# Reading a Binder Interface on an LSM Domain Protein

The target is an LSM domain-containing protein from Chlamydomonas, a member of a family best known for its roles in RNA processing. Its binding site poses a mixed chemical problem. Nonpolar side chains such as Val72, Leu74, Met61 and Leu63 lie on strands whose backbones can also form hydrogen bonds, while charged residues, among them Lys66, Lys71, Arg57 and Asp33, sit close by. A binder has to cover the greasy parts without leaving charges poorly matched.

The baseline is a minibinder of 88 residues with three helices and three strands. Each mutant is compared with the best design so far, and its substitutions are kept only if it becomes the new baseline. The structures and binding effects in these notes are all inferred by computation; none has been observed in an experiment.

Target sequence: MDSINAVKKLLYRHLKVTLTDGRTVYGDFLSVDVQGAIVIGNAHEEVLTSSGNVEKRNMGMVLVPKSFQKKVELQGTLEEKLRLAAAVS

Starting binder sequence: SSDIWIDVSDGDGLLDLIVEELKKDPKIYEFDENAESDKEFLLQMQEVFAQNNLSEEEKTKYMLKLIKRKGLPPEVSKKGGIIVIKYN

Folding the sequences together gives this model.
Amino acid sequence: MDSINAVKKLLYRHLKVTLTDGRTVYGDFLSVDVQGAIVIGNAHEEVLTSSGNVEKRNMGMVLVPKSFQKKVELQGTLEEKLRLAAAVS
Amino acid sequence: SSDIWIDVSDGDGLLDLIVEELKKDPKIYEFDENAESDKEFLLQMQEVFAQNNLSEEEKTKYMLKLIKRKGLPPEVSKKGGIIVIKYN
């Protein structure tokens, strides 16, 4: 009943995943499992170099275990935030 | 339509609620596009991940199957606790 609709609304959405070690990975939501691990497609990370430049490092497809997830954020609008919250209930 | 970052992981957040629902009713998702589509493959992969206590290596095998369907041979690595499958 409603987990399927919630997953459908997340599929391919732009994510920002902050890892426990401070790395930040951007990409598209592909999957989440019952342990909370997520799979991200077209992923990259942004790294601040010693010269002060931001370097984008492509990573492809990434599996992030739940224990390494400090924060997971979805790019959207306030209206979409409310709609997604309602879809889960 | 300004974009914001919406935290979906913060305590009883959207991701945690989805995970709890998956545990209650681990049924096949209704993304019944084409069995050969990326969406159907991802749905099947998620069902396998939800029903089995797979190692990271076993999960990687499924991810590699998806990528190999797209062409160039992938390169697998582990970068500080996450699994990275690089493809072109």
């Amino acid at each position: 009943m409603d987990s399927i609709n919630a997953v459908k609304k997340l599929l391919y959405r732009h994510l920002k995943v902050t890892l426990t070690d401070g790395r930040t990975v951007y990409g598209d939501f592909l999957s989440v499992d019952v342990q909370g691990a997520i799979v991200i497609g077209n992923a990259h990370e942004e790294v601040l170099t010693s010269s002060g430049n931001v370097e984008k490092r492509n990573m492809g497809m990434v599996l992030v275990p739940k224990s390494f997830q400090k924060k997971v954020e979805l790019q959207g609008t306030l209206e979409e935030k409310l709609r997604l919250a309602a879809a889960v209930s | 339509s300004s974009d914001i970052w919406i935290d979906v992981s913060d305590g009883d957040g959207l991701l945690d609620l989805i995970v709890e629902e998956l545990k209650k009713d681990p049924k096949i998702y209704e993304f019944d596009e084409n069995a050969e589509s990326d969406k159907e493959f991802l749905l099947q992969m998620q069902e396998v991940f939800a029903q089995n206590n797979l190692s990271e290596e076993e999960k990687t095998k499924y991810m590699l199957k998806l990528i190999k369907r797209k062409g160039l041979p992938p390169e697998v690595s582990k970068k500080g606790g996450i699994i990275v499958i690089k493809y072109n």

## The 27 and 81 loops, and strand 2

The first mutant has isoleucine in place of the binder's Lys27 and phenylalanine in place of its Gly81. Following these two loop substitutions, the binder is predicted to bind the target far more weakly, and the baseline stays. Lys27 has no lasting contact with the target, and Gly81 only grazes the target's Pro65 and Phe68. The mutant gives no reliable binding pose, so there are no new contacts to read. A bulky aromatic may not fit where glycine sat, but the pair cannot be separated.

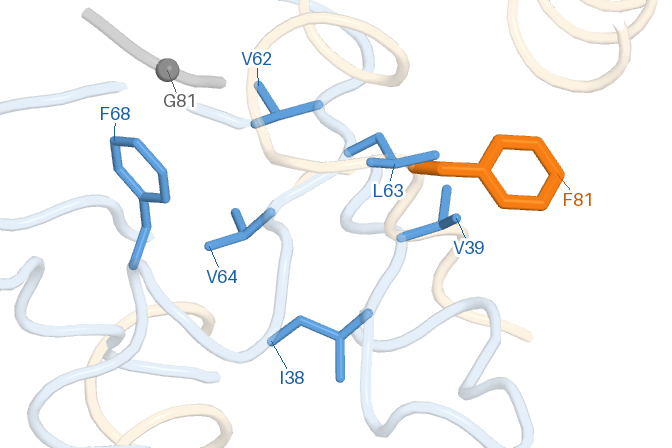
Phenylalanine in place of Gly81, laid onto the earlier design's pose, near the target's Val39, Leu63 and Phe68; the old side chain is gray, the new one orange and the target blue. In every panel, a dashed line is a polar contact in that particular model; some don't hold up in repeat predictions, and the text doesn't count them.

Next come glutamine in place of Asp16 on helix 1 and arginine in place of Lys79 on strand 2. This double mutant, set against the baseline, is predicted to be an equivalent binder, so it is not carried forward. Asp16 forms a salt bridge with the target's Lys66, and Gln16 does not. Arg79 keeps the backbone hydrogen bond to the target's Arg23 and adds a salt bridge with its Glu45, but comes close to the like-charged Arg57. These gains and losses may roughly cancel.

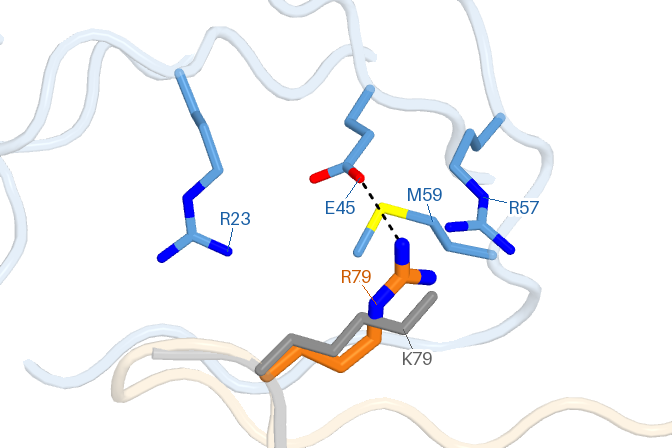
Arginine in place of Lys79, with the target's Arg23, Glu45, Arg57 and Met59.

## Strand 1 and the chain's beginning

From what the model says, isoleucine in place of Val8 likely has no effect on binding, and the baseline stands. Val8 sits on strand 1, where its backbone pairs with that of the target's Val72 and its side chain rests against Val72 and Leu74. Ile8 keeps all of this. The new side chain is slightly larger but just as nonpolar, which plausibly explains the level result.

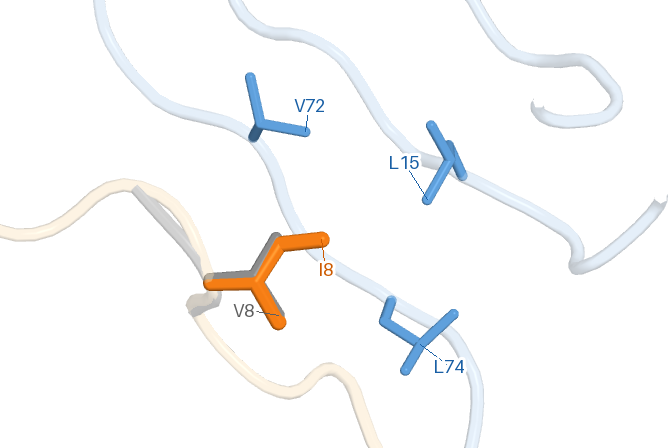
Isoleucine in place of Val8, beside the target's Leu15, Val72 and Leu74.

With asparagine in place of Asp3, the target is predicted to be engaged as well as by the baseline, which is retained. Residue 3 lies in the loop before strand 1 and touches the target's Gln75 both before and after. Since Gln75 is polar but uncharged, it probably has little need of a negative charge opposite it.

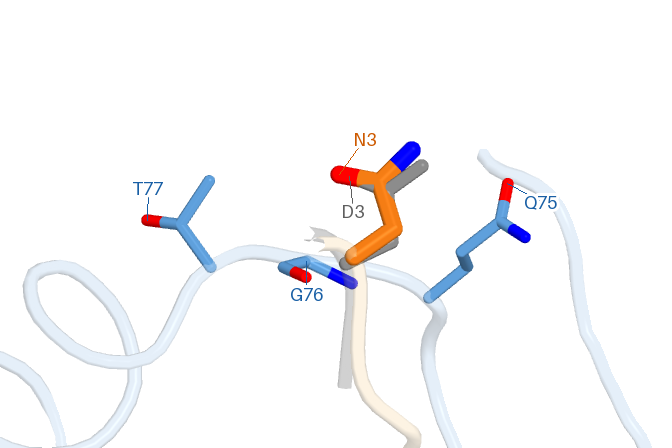
Asparagine in place of Asp3, near the target's Gln75, Gly76 and Thr77.

## Helix 3, helix 2 and strand 1

It is glutamine in place of Met63 on helix 3, together with glycine in place of Lys79, whose consequences are reported here: predicted binding worsens, and neither is kept. Met63 lies against the target's Val39, Met61 and Leu63; Gln63 keeps only Leu63. Gly79 also loses the backbone hydrogen bond to Arg23. A polar side chain suits this nonpolar patch less well, but either substitution could be responsible.

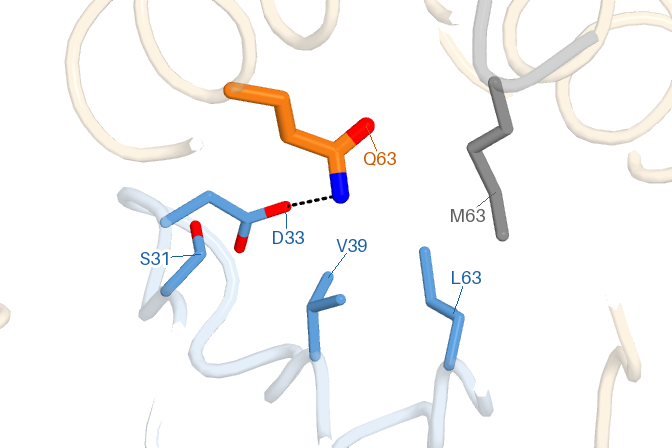
Glutamine in place of Met63, with the old binder laid onto the new pose, near the target's Ser31, Asp33, Val39 and Leu63.

In silico, valine in place of Leu42 should not alter affinity for the target, and the baseline is unchanged. Leu42 is on helix 2, against the target's Leu30, and Val42 holds the same contact. The side chain is shorter but still nonpolar, which appears to be enough here.

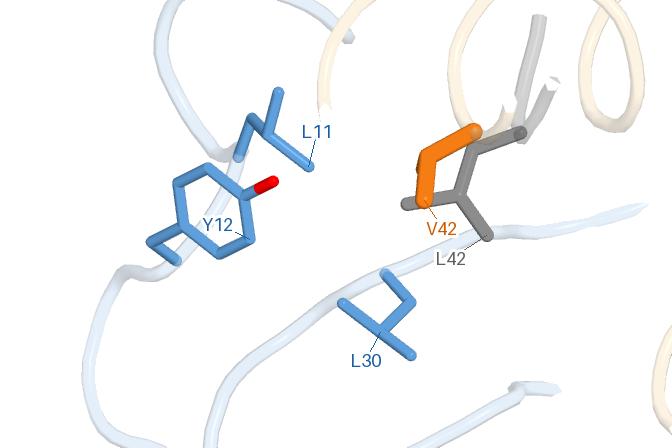
Valine in place of Leu42, near the target's Leu11, Tyr12 and Leu30.

The next mutant pairs valine in place of Ile4 on strand 1 with tryptophan in place of Met63. Following these substitutions, the binder is predicted to bind more weakly, and the baseline remains. Val4 keeps its backbone pairing with the target's Gly76 and its contact with Thr77, but exchanges Leu78 for Lys81. Trp63 still meets Val39 and Met61, losing Leu63 and gaining Ser31. The larger aromatic may fit this patch less well than methionine, though the shared result does not single it out.

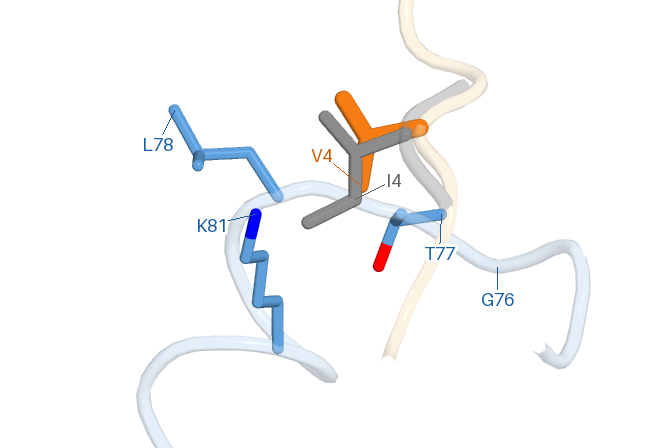
Valine in place of Ile4, near the target's Gly76, Thr77, Leu78 and Lys81.

## Back to the beginning, and along helix 1

The mutant with glutamate in place of Asp3, set against the baseline, is predicted to be an equivalent binder and is not adopted. Glu3 still touches the target's Gln75 and now forms a hydrogen bond with it. With asparagine also level here, the position seems tolerant of polar side chains, charged or not, and the extra bond brings no visible gain.

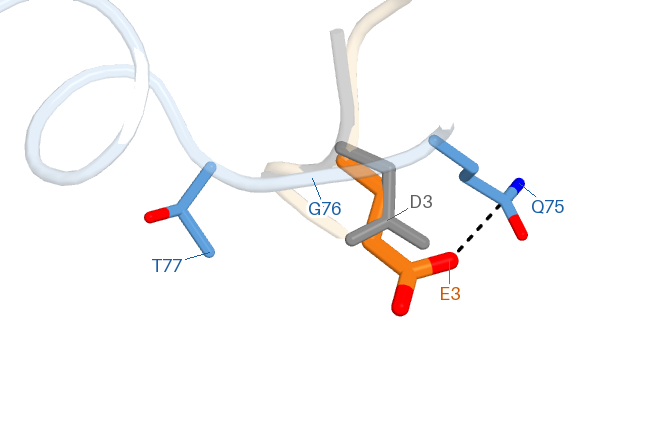
Glutamate in place of Asp3, near the target's Gln75, Gly76 and Thr77.

From what the model says, isoleucine in place of Leu14 likely has no effect on binding, so the baseline holds its place. Leu14, on helix 1, rests against the target's Leu10 and Leu84, whereas Ile14 has only a marginal contact with Leu84. The two side chains are equally greasy, but the contact is thinner; this spot probably contributes little.

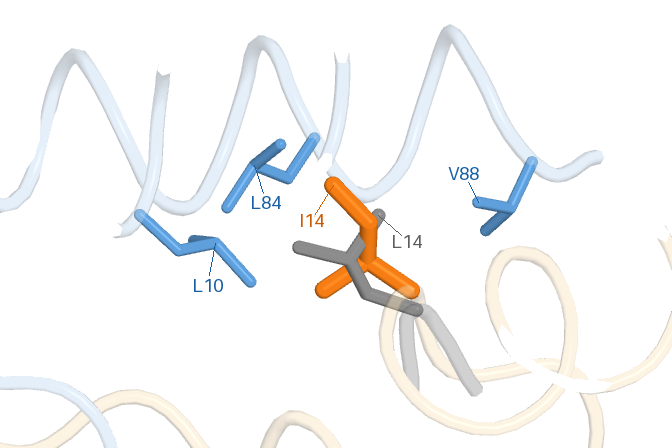
Isoleucine in place of Leu14, near the target's Leu10, Leu84 and Val88.

The next mutant has leucine in place of Val19 on helix 1 and methionine in place of Phe49 on helix 2. With both in place, the target is predicted to be engaged far worse than by the baseline, which stays. Val19 leans on the target's Val34, and Phe49 lies loosely near Asp33, Val34 and Val39. No trustworthy pose emerges for the mutant. Both substitutions change side-chain size and shape near Val34, which may disturb the fit, but the blame cannot be divided.

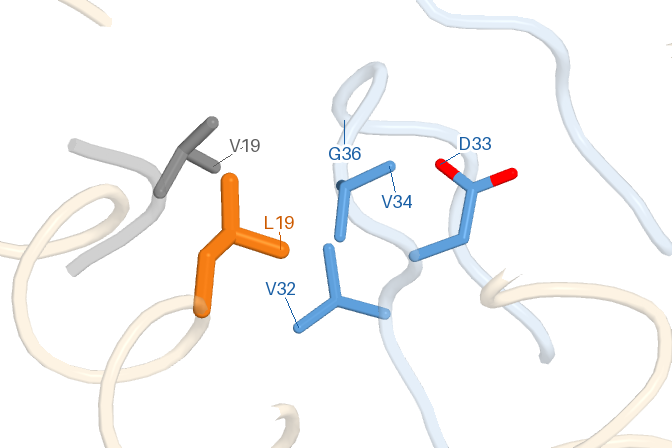
Leucine in place of Val19, near the target's Val32, Asp33, Val34 and Gly36.

## The facing strands and the 31 loop

It is leucine in place of Ile6 on strand 1, with isoleucine in place of Val84 on strand 3, whose consequences are reported here: predicted binding holds, and the baseline is unchanged. Leu6 keeps its backbone pairing with the target's Leu74 and its contacts with Gly76 and Lys81. Ile84 keeps Met59 but loses Val62. Both exchanges preserve nonpolar character, in line with the level result.

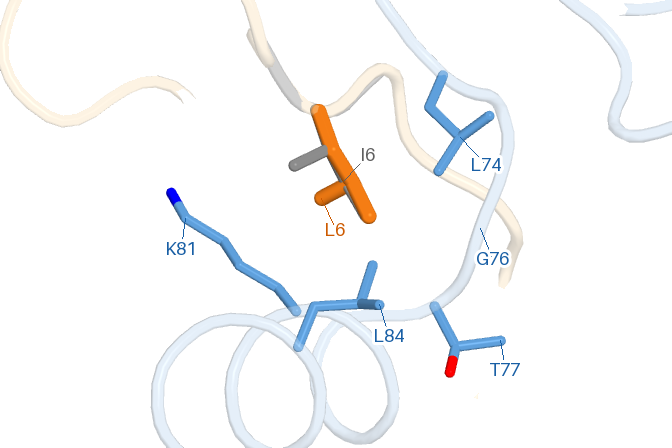
Leucine in place of Ile6, near the target's Leu74, Gly76, Thr77, Lys81 and Leu84.

In silico, aspartate in place of Phe31 should lower affinity for the target, and it is dropped. Residue 31 is in a loop and has no lasting contact with the target before or after, so the contacts do not explain the loss. Phe31 may matter within the binder itself, but that is only a guess.

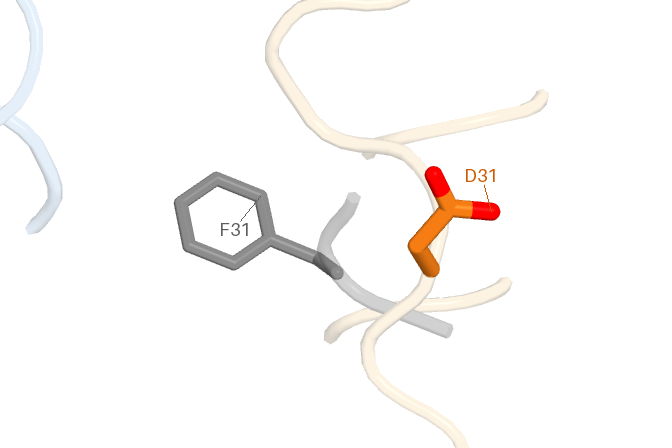
Aspartate in place of Phe31, with the old binder laid onto the new pose; no target residue is close enough to be drawn.

Now glutamate takes the place of both Ile6 and Lys79. Following these substitutions, the binder is expected to bind as strongly as before, and neither is carried forward. Glu6 keeps the backbone pairing with Leu74 but gives up the side-chain contacts with Gly76 and Lys81. Glu79 keeps its backbone bond to Arg23 and gains a salt bridge with the target's Arg57. The new charge pair may offset what is lost at residue 6.

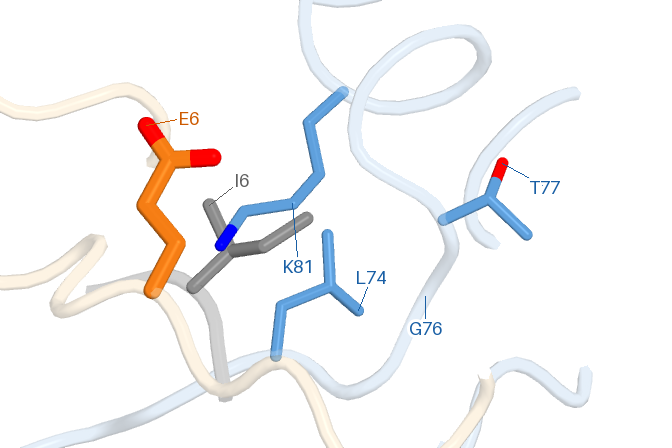
Glutamate in place of Ile6, near the target's Leu74, Gly76, Thr77 and Lys81.

The mutant with arginine in place of Lys86, set against the baseline, is predicted to be an equivalent binder, and the baseline stays. Residue 86 is on strand 3 and makes only slight contact with the target's Asn58 and Met59 in either form. Swapping one positive charge for another at the margin plausibly changes little.

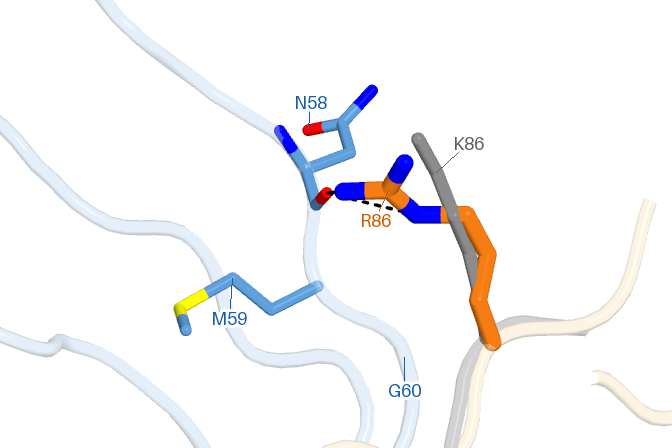
Arginine in place of Lys86, near the target's Asn58, Met59 and Gly60.

The next mutant has phenylalanine in place of Tyr29 and histidine in place of Tyr87, both in loops. From what the model says, the pair likely has no effect on binding, and it is set aside. Residue 29 has no steady contact in either form. Tyr87 forms a hydrogen bond with the target's Asn42 and touches Gly60; His87 loses both. That bond therefore seems to be worth little, unless a gain elsewhere hides its loss.

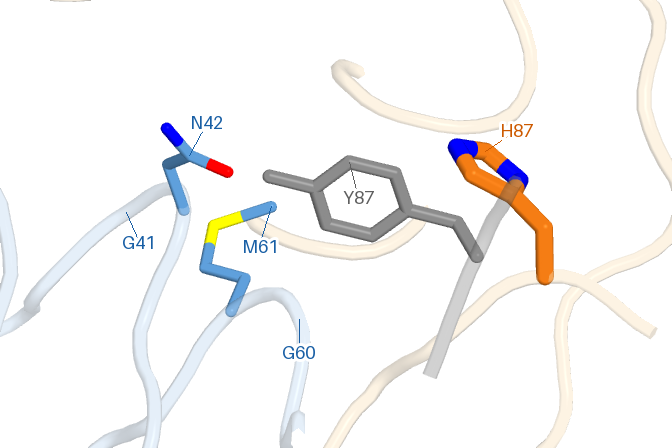
Histidine in place of Tyr87, near the target's Gly41, Asn42, Gly60 and Met61.

## Helix 1, strand 1 and strand 2

With glutamate in place of Leu17, the target is predicted to be engaged better than by the baseline, and the mutant becomes the new baseline. Leu17, on helix 1, touches the target's Val88, while Glu17 has no steady contact at all. Elsewhere, the binder's Gln46 trades its hydrogen bonds with Ser31 and the backbone of Val32 for one to the backbone of Leu30. The contacts do not clearly explain the gain.

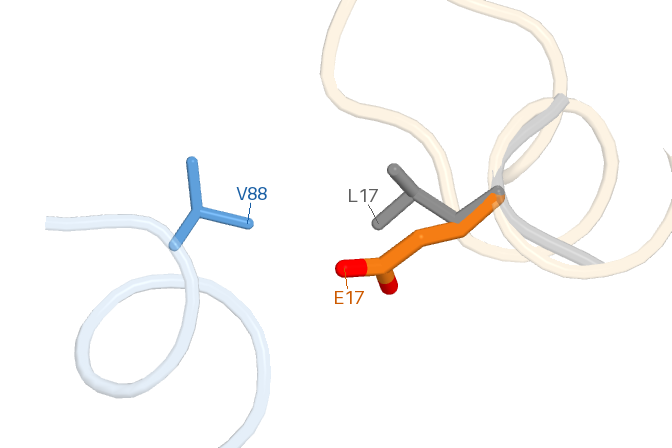
Glutamate in place of Leu17, near the target's Val88.

On top of Glu17, it is valine in place of Asp7 on strand 1, with phenylalanine in place of Leu22 on helix 1, whose consequences are reported here: predicted binding improves, and both are kept. Asp7 touches the target's Lys71; Val7 touches Lys71 and Glu73. Leu22 meets the target's Ser3 and Val7, while Phe22 also reaches Ile4, Val32, Asp33 and Val34. The larger aromatic covers more of a largely nonpolar pocket, a likely contributor, though the pair's effects are not separated.

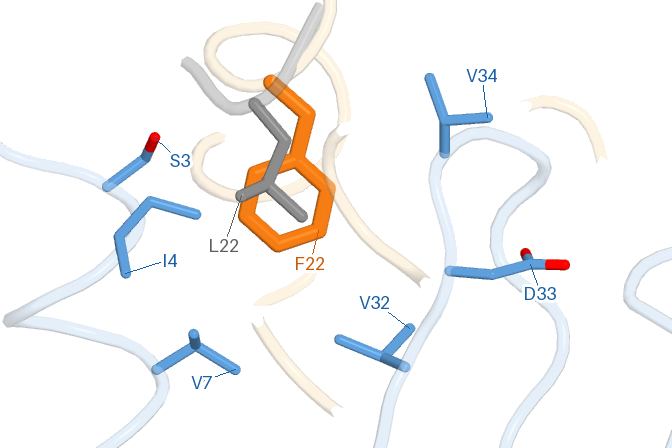
Phenylalanine in place of Leu22, near the target's Ser3, Ile4, Val7, Val32, Asp33 and Val34.

The next mutant adds valine in place of Leu64 on helix 3 and glutamate in place of Lys79. In silico, these substitutions should raise affinity for the target, and both are carried forward. Residue 64 has no steady contact before or after. Glu79 keeps the backbone bond to Arg23 and forms a salt bridge with Arg57, where lysine had none. Opposite charges offer a plausible reason, but valine's share is unknown.

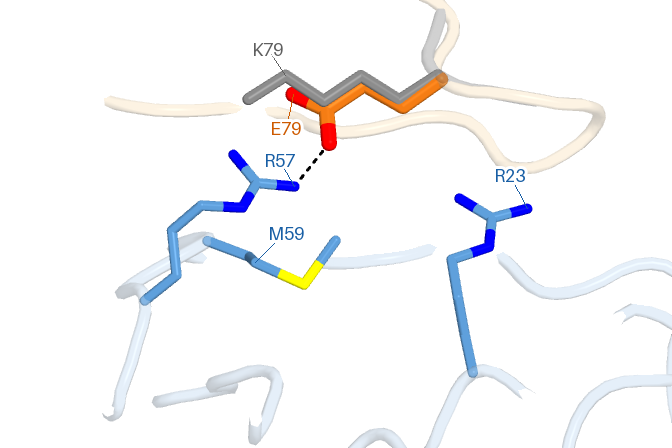
Glutamate in place of Lys79, near the target's Arg23, Arg57 and Met59.

This last mutant is the best design overall, predicted to be far better than the start. It carries Val7, Glu17, Phe22, Val64 and Glu79.

Final binder sequence: SSDIWIVVSDGDGLLDEIVEEFKKDPKIYEFDENAESDKEFLLQMQEVFAQNNLSEEEKTKYMVKLIKRKGLPPEVSKEGGIIVIKYN

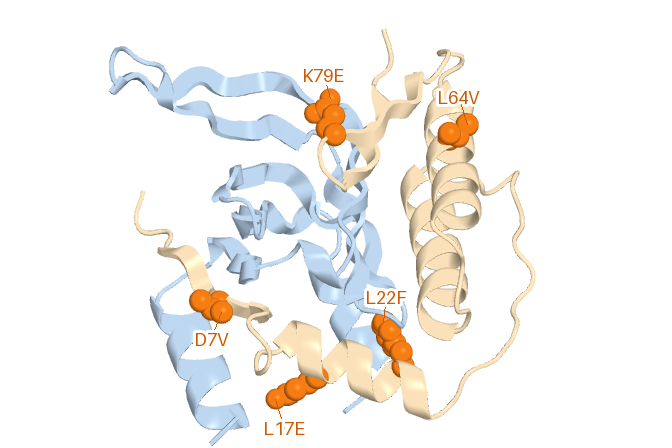
The whole final complex, with the target pale blue, the binder pale orange and the side chains that differ from the start shown as orange spheres.

## What this target wants from a binder

The modelled interface rests on two strands and the helices beside them. On strand 1, binder residues 4, 6 and 8 pair through their backbones with the target's Gly76, Leu74 and Val72. On strand 3, residues 83 and 85 do the same with Leu63 and Met61. The predictions favor keeping this pairing. They tolerate valine or isoleucine at 8, and at 6 leucine or even glutamate, although each was tried there only alongside another substitution.

On helix 1, the predictions favor a large aromatic at 22, facing the target's Ser3, Val7 and Val32 to Val34, and glutamate at 17, for reasons the contacts leave open. The case for 22 rests on a pair, so it keeps some doubt. At 79, they favor an acid that can meet Arg57, with the caution that glutamate was level in one pair and better in another. Valine at 7 belongs to a successful pair but is not proven alone.

On helix 3, methionine at 63 looks worth keeping against Val39, Met61 and Leu63: glutamine and tryptophan both came out worse in the predictions, each with a partner substitution. Residues 3, 14, 42 and 86 accept similar side chains with little predicted change.

The predictions advise against aspartate at 31, and call for caution with two pairs: isoleucine at 27 with phenylalanine at 81, and leucine at 19 with methionine at 49. More broadly, they favor nonpolar cover where the target is nonpolar and opposite charge where it is charged, while suggesting that a lost contact does not always lower the predicted affinity.